User: The target is the ATP synthase F1 complex delta/epsilon subunit N-terminal domain-containing protein from Clostridium.

Target sequence: MENSIKLIVSTPFKEHYNIDIKKIITESITGRIEILPKHSPLIAILKPALTEFEDINGEKHSFRSSKGLMEVTNNEVTIVCNNIENSN

Starting minibinder: NNKSLSSLDEELNDKYFPRDKKLQKRMIKIVDDIFDGLEENYEDPKKLKDELKKAEDLIEEKIDEFPGLEQKYLKILLRLLKQWRKMVR

Predicted structure:
């Protein structure tokens, strides 16, 4: 699979996403972050905000999360937060 | 005079599993406090490093108090905090 990243999004009681995506855009406490394939490693604090991602078919999705952490490493994005709800 | 049955069911549902709800709220409070501390201290690498260590110690102290699902989440969070502390200069 060329030019995709693995997105894992977890809350304490559920793994909400575990899928391949093309990109994800979210809001950290220092500003907006866009993650594309082969992004360098980072960890960021996410503020409560809308997160958008594009799946491998080009379809756009969004969810709203509470404060959390995002780790980007090895072409994988992991988000942990206490609460999440989908928004359309 | 009477509340709707739907509203009453929501209140009773919160108390239907009081032990689980209390543990969930306590774990969420711990994690929210950790995130708040990181947010308050992220601009100073020394303070951030100290805050990360404090958060790791708190999780390690408390993790056995929670059942398996909460433990799995806290282990993921602990791993991320430890990785972050290695990255802070």
């Amino acid at each position: 699979m060329e030019n995709s990243i693995k997105l894992i999004v977890s809350t304490p009681f559920k793994e909400h996403y575990n899928i391949d995506i093309k990109k994800i855009i979210t809001e950290s406490i220092t500003g907006r972050i866009e993650i594309l394939p082969k992004h360098s490693p980072l960890i960021a604090i996410l503020k409560p905000a809308l997160t958008e991602f594009e799946d491998i078919n080009g379809e756009k999705h969004s969810f709203r999360s509470s404060k959390g952490l995002m780790e980007v490493t090895n072409n994988e994005v992991t988000i942990v937060c206490n609460n999440i709800e989908n928004s359309n | 005079n009477n509340k709707s049955l739907s509203s009453l069911d929501e209140e009773l549902n919160d108390k239907y599993f009081p032990r689980d709800k209390k543990l969930q709220k306590r774990m969420i409070k711990i994690v929210d406090d950790i995130f708040d501390g990181l947010e308050e201290n992220y601009e100073d690498p020394k303070k951030l490093k100290d805050e990360l260590k404090k958060a790791e110690d708190l999780i390690e102290e408390k993790i056995d108090e929670f059942p398996g699902l909460e433990q799995k989440y806290l282990k993921i969070l602990l791993r991320l905090l430890k990785q972050w502390r290695k990255m802070v200069r």

All structures and effects here come from computation, with none measured by experiment.

What does the binder mutation D32N do?

Model: Predicted affinity is about the same, so the starting design remains the running best. On the binder's helix 2, both D32 and N32 hydrogen-bond to target N82, suggesting that this contact needs no negative charge.

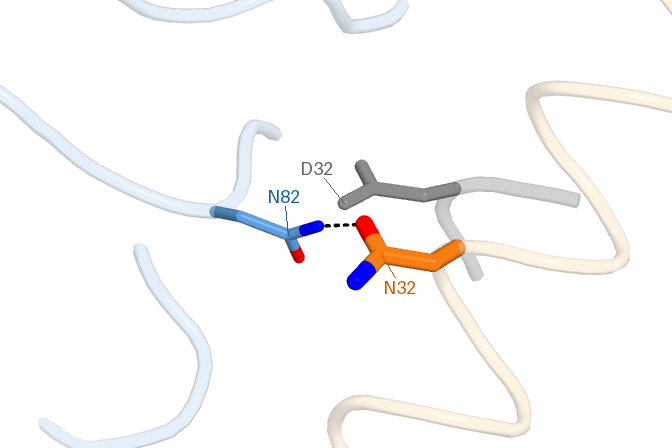
D32N beside target N82, with the old side chain gray, the new one orange and the target blue. These views use one predicted model apiece and draw its polar contacts as dashes; the discussion ignores those that don't recur across predictions.

User: What about E39D, further along that helix?

Model: It is predicted to impair binding and is dropped. The shorter D39 keeps the salt bridge to target K67 but loses contact with target I29, while binder Q83 leaves target I43. Reduced reach may explain the cost in this setting.

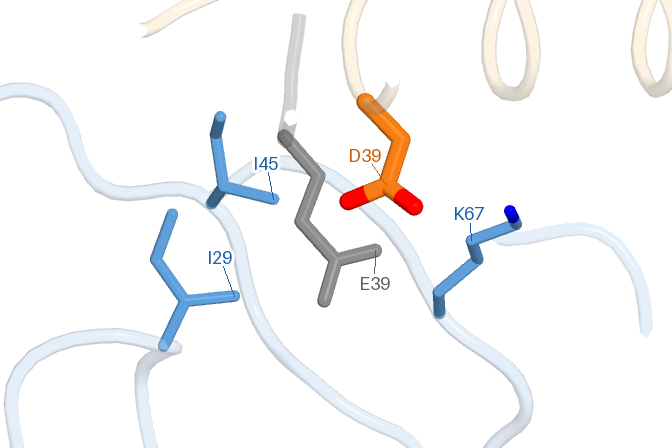
E39D with target I29, I45 and K67.

User: How does F35P fare?

Model: It is roughly level by the score, so F35 stays. The ring on helix 2 lies against target K67, G68 and L69, whereas proline retains only K67. Binder L80 replaces W84 against target L69. Since proline also tends to disrupt helices, the contacts do not readily explain this tolerance.

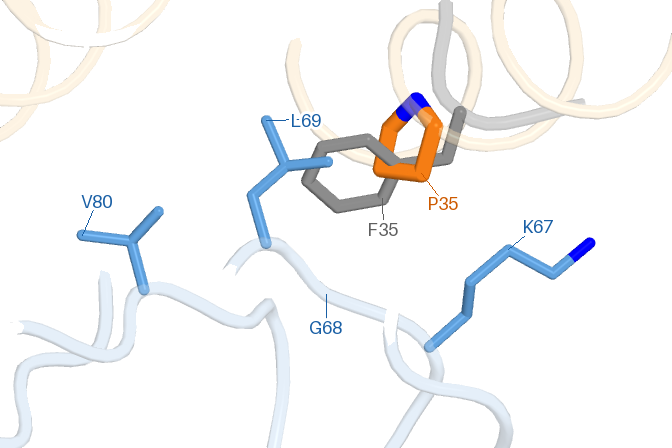
F35P with target K67, G68, L69 and V80.

User: And F35V?

Model: The predicted effect is neutral, and the running best stands. Valine also keeps only target K67, and binder L80 again takes over from W84 at target L69. The ring at position 35 appears dispensable.

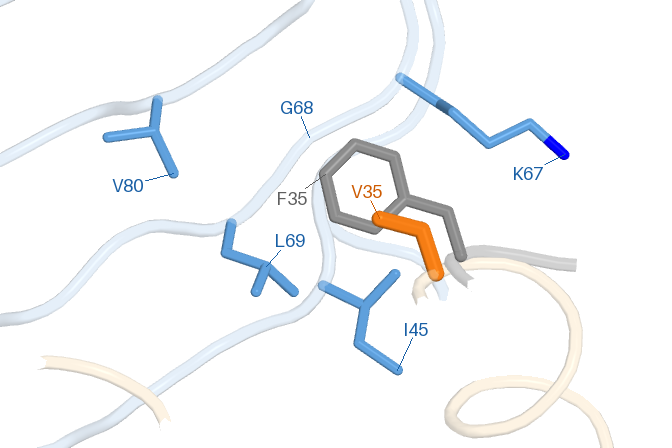
F35V with target I45, K67, G68, L69 and V80.

User: What happens with Y73I, on helix 4?

Model: Predicted affinity decreases, so Y73 is kept. Tyrosine spans target S10, T11, P12, V80 and C81, and hydrogen-bonds to N82 and the C81 backbone. Isoleucine reaches only S10 and T11, probably because a short, branched side chain cannot cover the surface that a flat ring does.

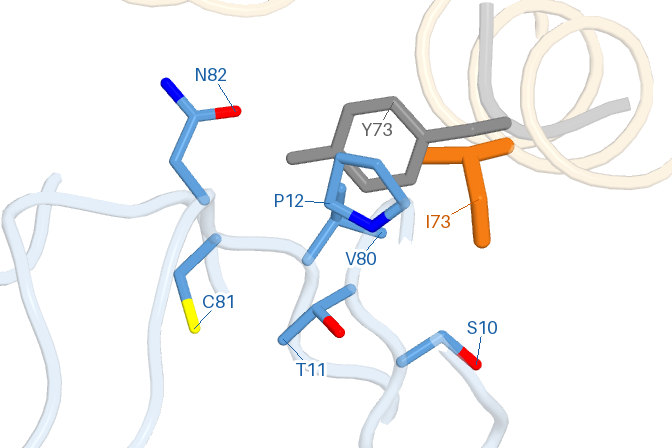
Y73I with target S10 to P12 and V80 to N82.

User: What about I28N together with Y73E?

Model: This candidate is far inferior by the score and is set aside. On helix 2, N28 still touches target N82 but lacks the backbone hydrogen bond that I28 makes. E73 retains only target T11 and P12 and loses the tyrosine's hydrogen bonds. Replacing a ring with a charge near nonpolar residues is a plausible cause, though neither mutation is isolated.

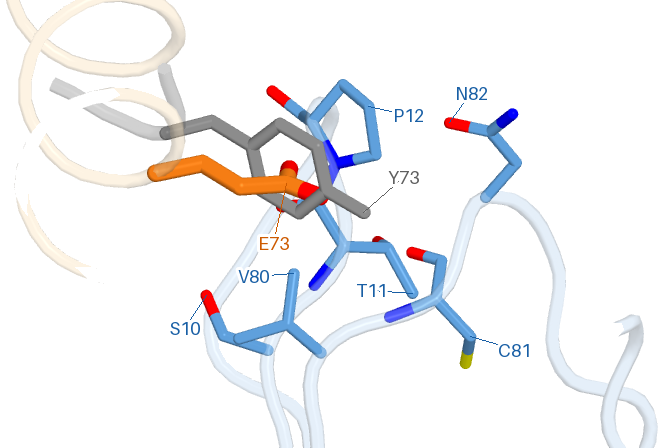
Y73E with target S10 to P12 and V80 to N82.

User: How does L80F, on helix 4, compare?

Model: It is predicted to destabilize the complex greatly and is not kept. Leucine rests against target E71, while phenylalanine also meets I43, L69 and M70. Binder W84, however, loses target L69. The ring may crowd its neighbor, so wider contact need not mean a better fit.

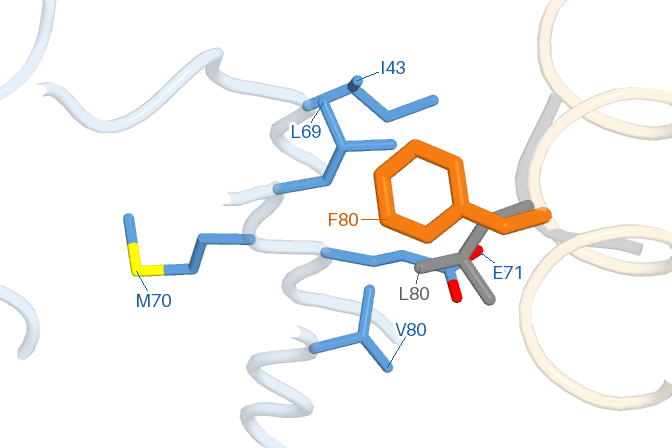
L80F with target I43, L69, M70, E71 and V80.

User: What does Y42A do?

Model: Predicted binding hardly changes, and Y42 stays. This binder loop residue leans on target I29 and T30, whereas alanine only grazes I29 and I45. Binder M87 gains contact with target P41 and L42, which may offset the loss.

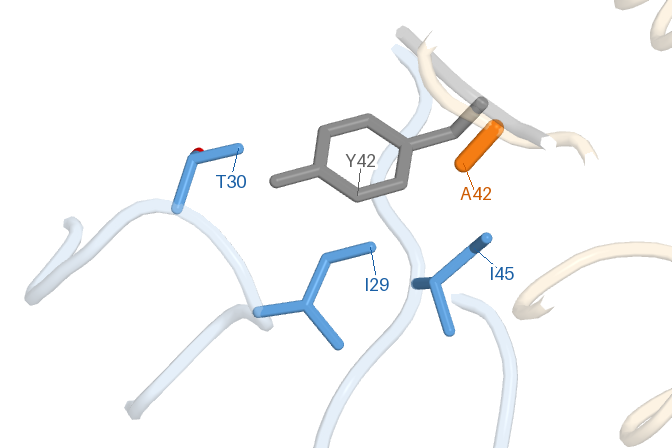
Y42A with target I29, T30 and I45.

User: And L80I?

Model: Predicted affinity increases, and this candidate becomes the running best. I80 keeps the contact with target E71 and adds the nonpolar I43 and V80. Isoleucine matches leucine in size but branches nearer the backbone, which seems to suit these target strands without the bulk of phenylalanine.

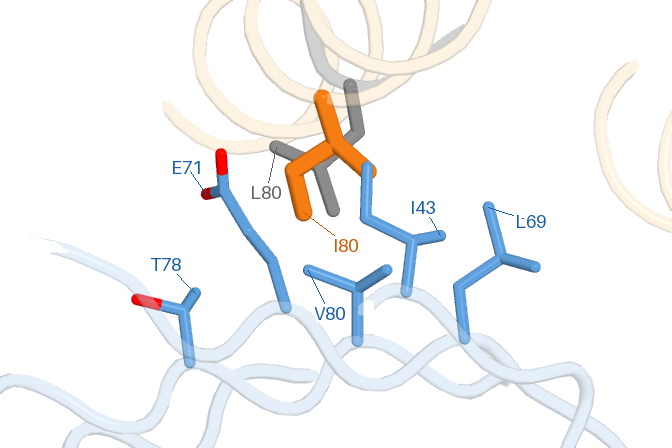
L80I with target I43, L69, E71, T78 and V80.

User: With I80 in place, what does I28L do?

Model: It is about equal by the score, so I28 remains. Both residues touch target F13 and N82. Leucine adds contact with P12 and a backbone hydrogen bond to N82, but these bring no evident advantage.

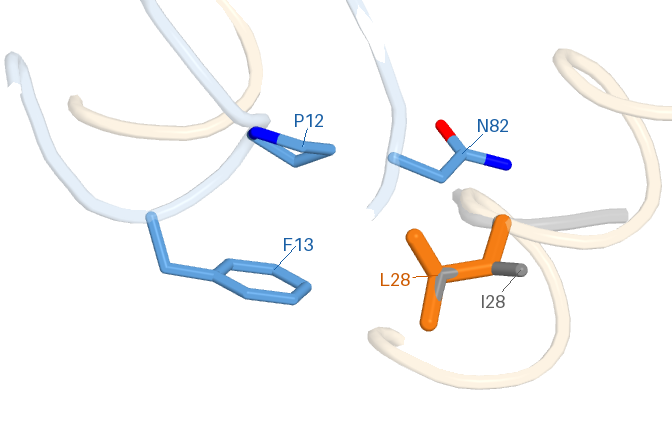
I28L with target P12, F13 and N82.

User: What about combining E39D and Y73I?

Model: The predicted effect is strongly negative, and neither is carried forward. D39 preserves the salt bridge to target K67, but I73 holds only target T11, giving up S10, P12, V80 and the hydrogen bond to C81. Binder I80 also loses target V80. Each mutation is unfavorable alone in the starting design, so both may contribute.

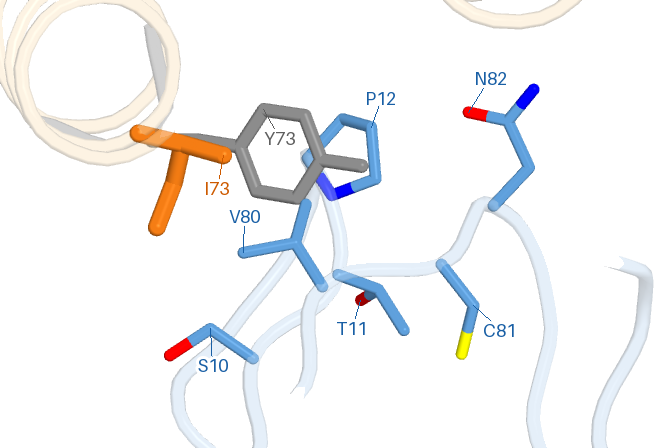
Y73I, from the paired candidate, with target S10 to P12 and V80 to N82.

User: And V31A with E39D?

Model: Predicted affinity is essentially unchanged, as is the running best. On helix 2, V31 sits against target N82, which alanine scarcely reaches. D39 keeps the salt bridge to target K67 and here gains I29, while binder Y73 gains a hydrogen bond to target N82. The cost of E39D therefore seems to depend on its surroundings.

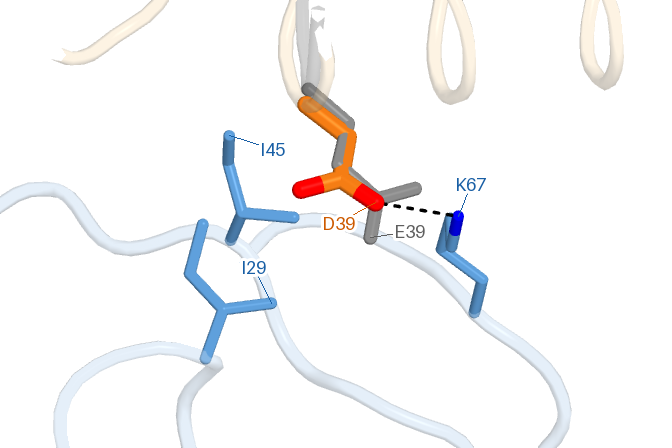
E39D, from the paired candidate, with target I29, I45 and K67.

User: How does Q83Y fare?

Model: It makes no clear difference by the score, so Q83 stays. Either side chain on helix 4 touches target I43, but with tyrosine, binder I80 and M87 lose that residue. The ring may simply replace packing that its neighbors already supply.

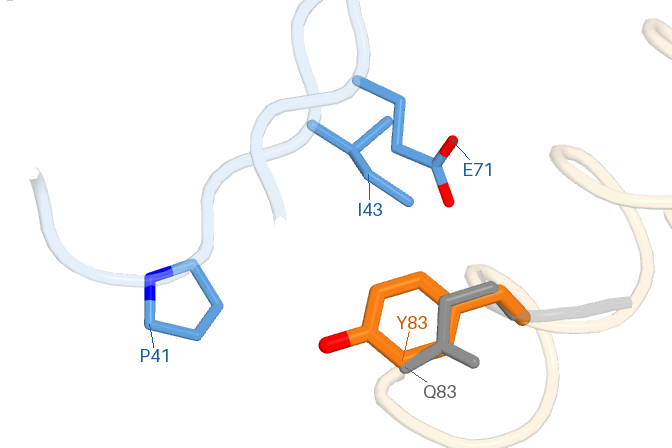
Q83Y with target P41, I43 and E71.

User: What happens with Y42Q and I80R?

Model: The pair is predicted to impair binding severely and is discarded. Q42 keeps target I29 but loses T30 and I45. R80 forms a salt bridge with target E71 and a hydrogen bond to T78, yet gives up I43 and V80. Binder F35 and L38 also lose target L69. The new polar bonds apparently cannot repay the lost nonpolar packing, though each mutation's share is unknown.

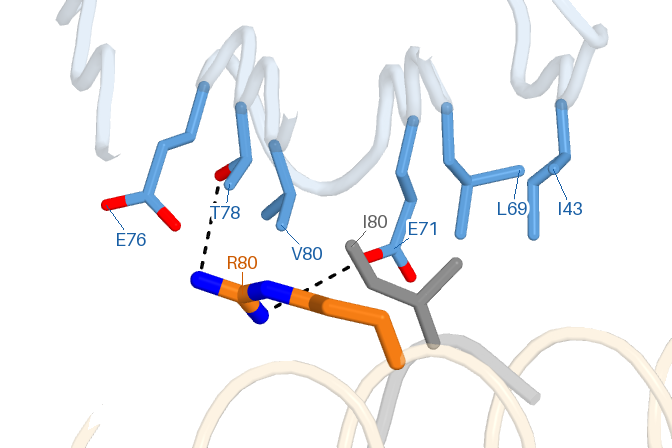
I80R with target I43, L69, E71, E76, T78 and V80.

User: What about M27I with I76V?

Model: Together they are predicted to stabilize the complex, and both join the running best. On helix 2, M27 touches target P12, while I27 also meets F13. On helix 4, I76 rests on target V80, whereas V76 only brushes T78 and V80. The added nonpolar contact could help, as could reduced bulk at position 76, but the two cannot be separated.

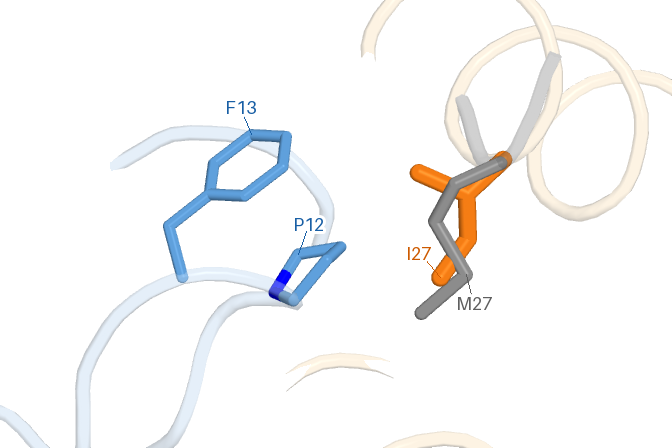
M27I with target P12 and F13.

User: And Y73F on that design?

Model: It is superior by the score and becomes the running best. Without the hydroxyl, the hydrogen bond to the target C81 backbone disappears, but the ring still covers S10, T11, P12 and V80. Binder E70 gains a backbone-to-backbone hydrogen bond with target P12, while binder Y42 loses target I45. Alongside the isoleucine and glutamate candidates, this suggests that the ring is what matters at position 73.

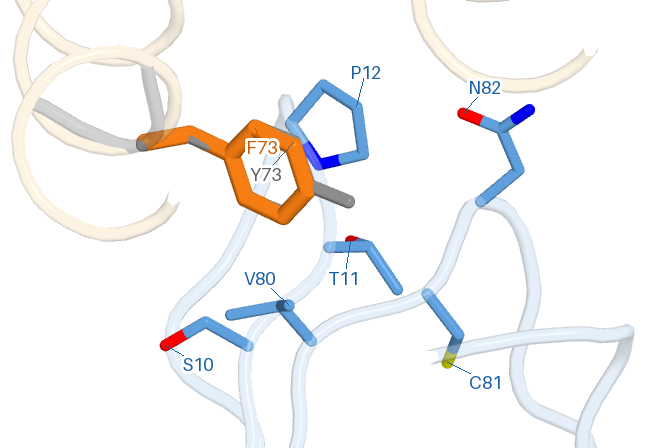
Y73F with target S10 to P12 and V80 to N82.

User: Which design is best overall, and what does this target want from a binder?

Model: The best carries M27I, Y73F, I76V and L80I. It is far superior to the start by the score, and its interface is predicted with confidence.

Its sequence is: NNKSLSSLDEELNDKYFPRDKKLQKRIIKIVDDIFDGLEENYEDPKKLKDELKKAEDLIEEKIDEFPGLEQKFLKVLLRILKQWRKMVR

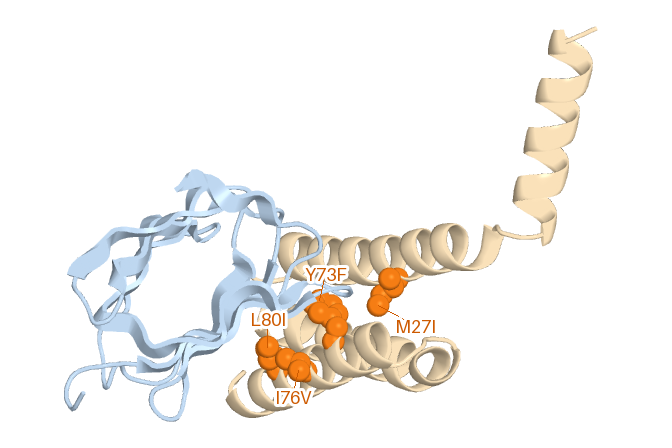
The whole final complex, with the target pale blue, the binder pale orange and the side chains that differ from the start as orange spheres.

The predictions favor well-fitted nonpolar side chains on binder helix 4. Position 73 does best with an aromatic ring, preferably phenylalanine, over target S10, T11, P12 and V80. Position 80 does best with isoleucine against target I43, E71 and V80, with binder Q83, W84 and M87 also gathered around target I43. Binder I27, facing target P12 and F13, is favored as a pair with binder V76.

Polar contacts accompany this packing in the model: binder D36 and E39 pair with target K67, binder R79 with target E71, and binder D32 with target N82. Binder positions 32, 35, 42 and 83 tolerate the single mutations tried, as position 28 does leucine.

The predictions argue against removing the ring at position 73 or adding one at position 80 and, in some settings, against shortening E39. Charged residues at 73 or 80 also look unfavorable, although that evidence comes only from paired mutations.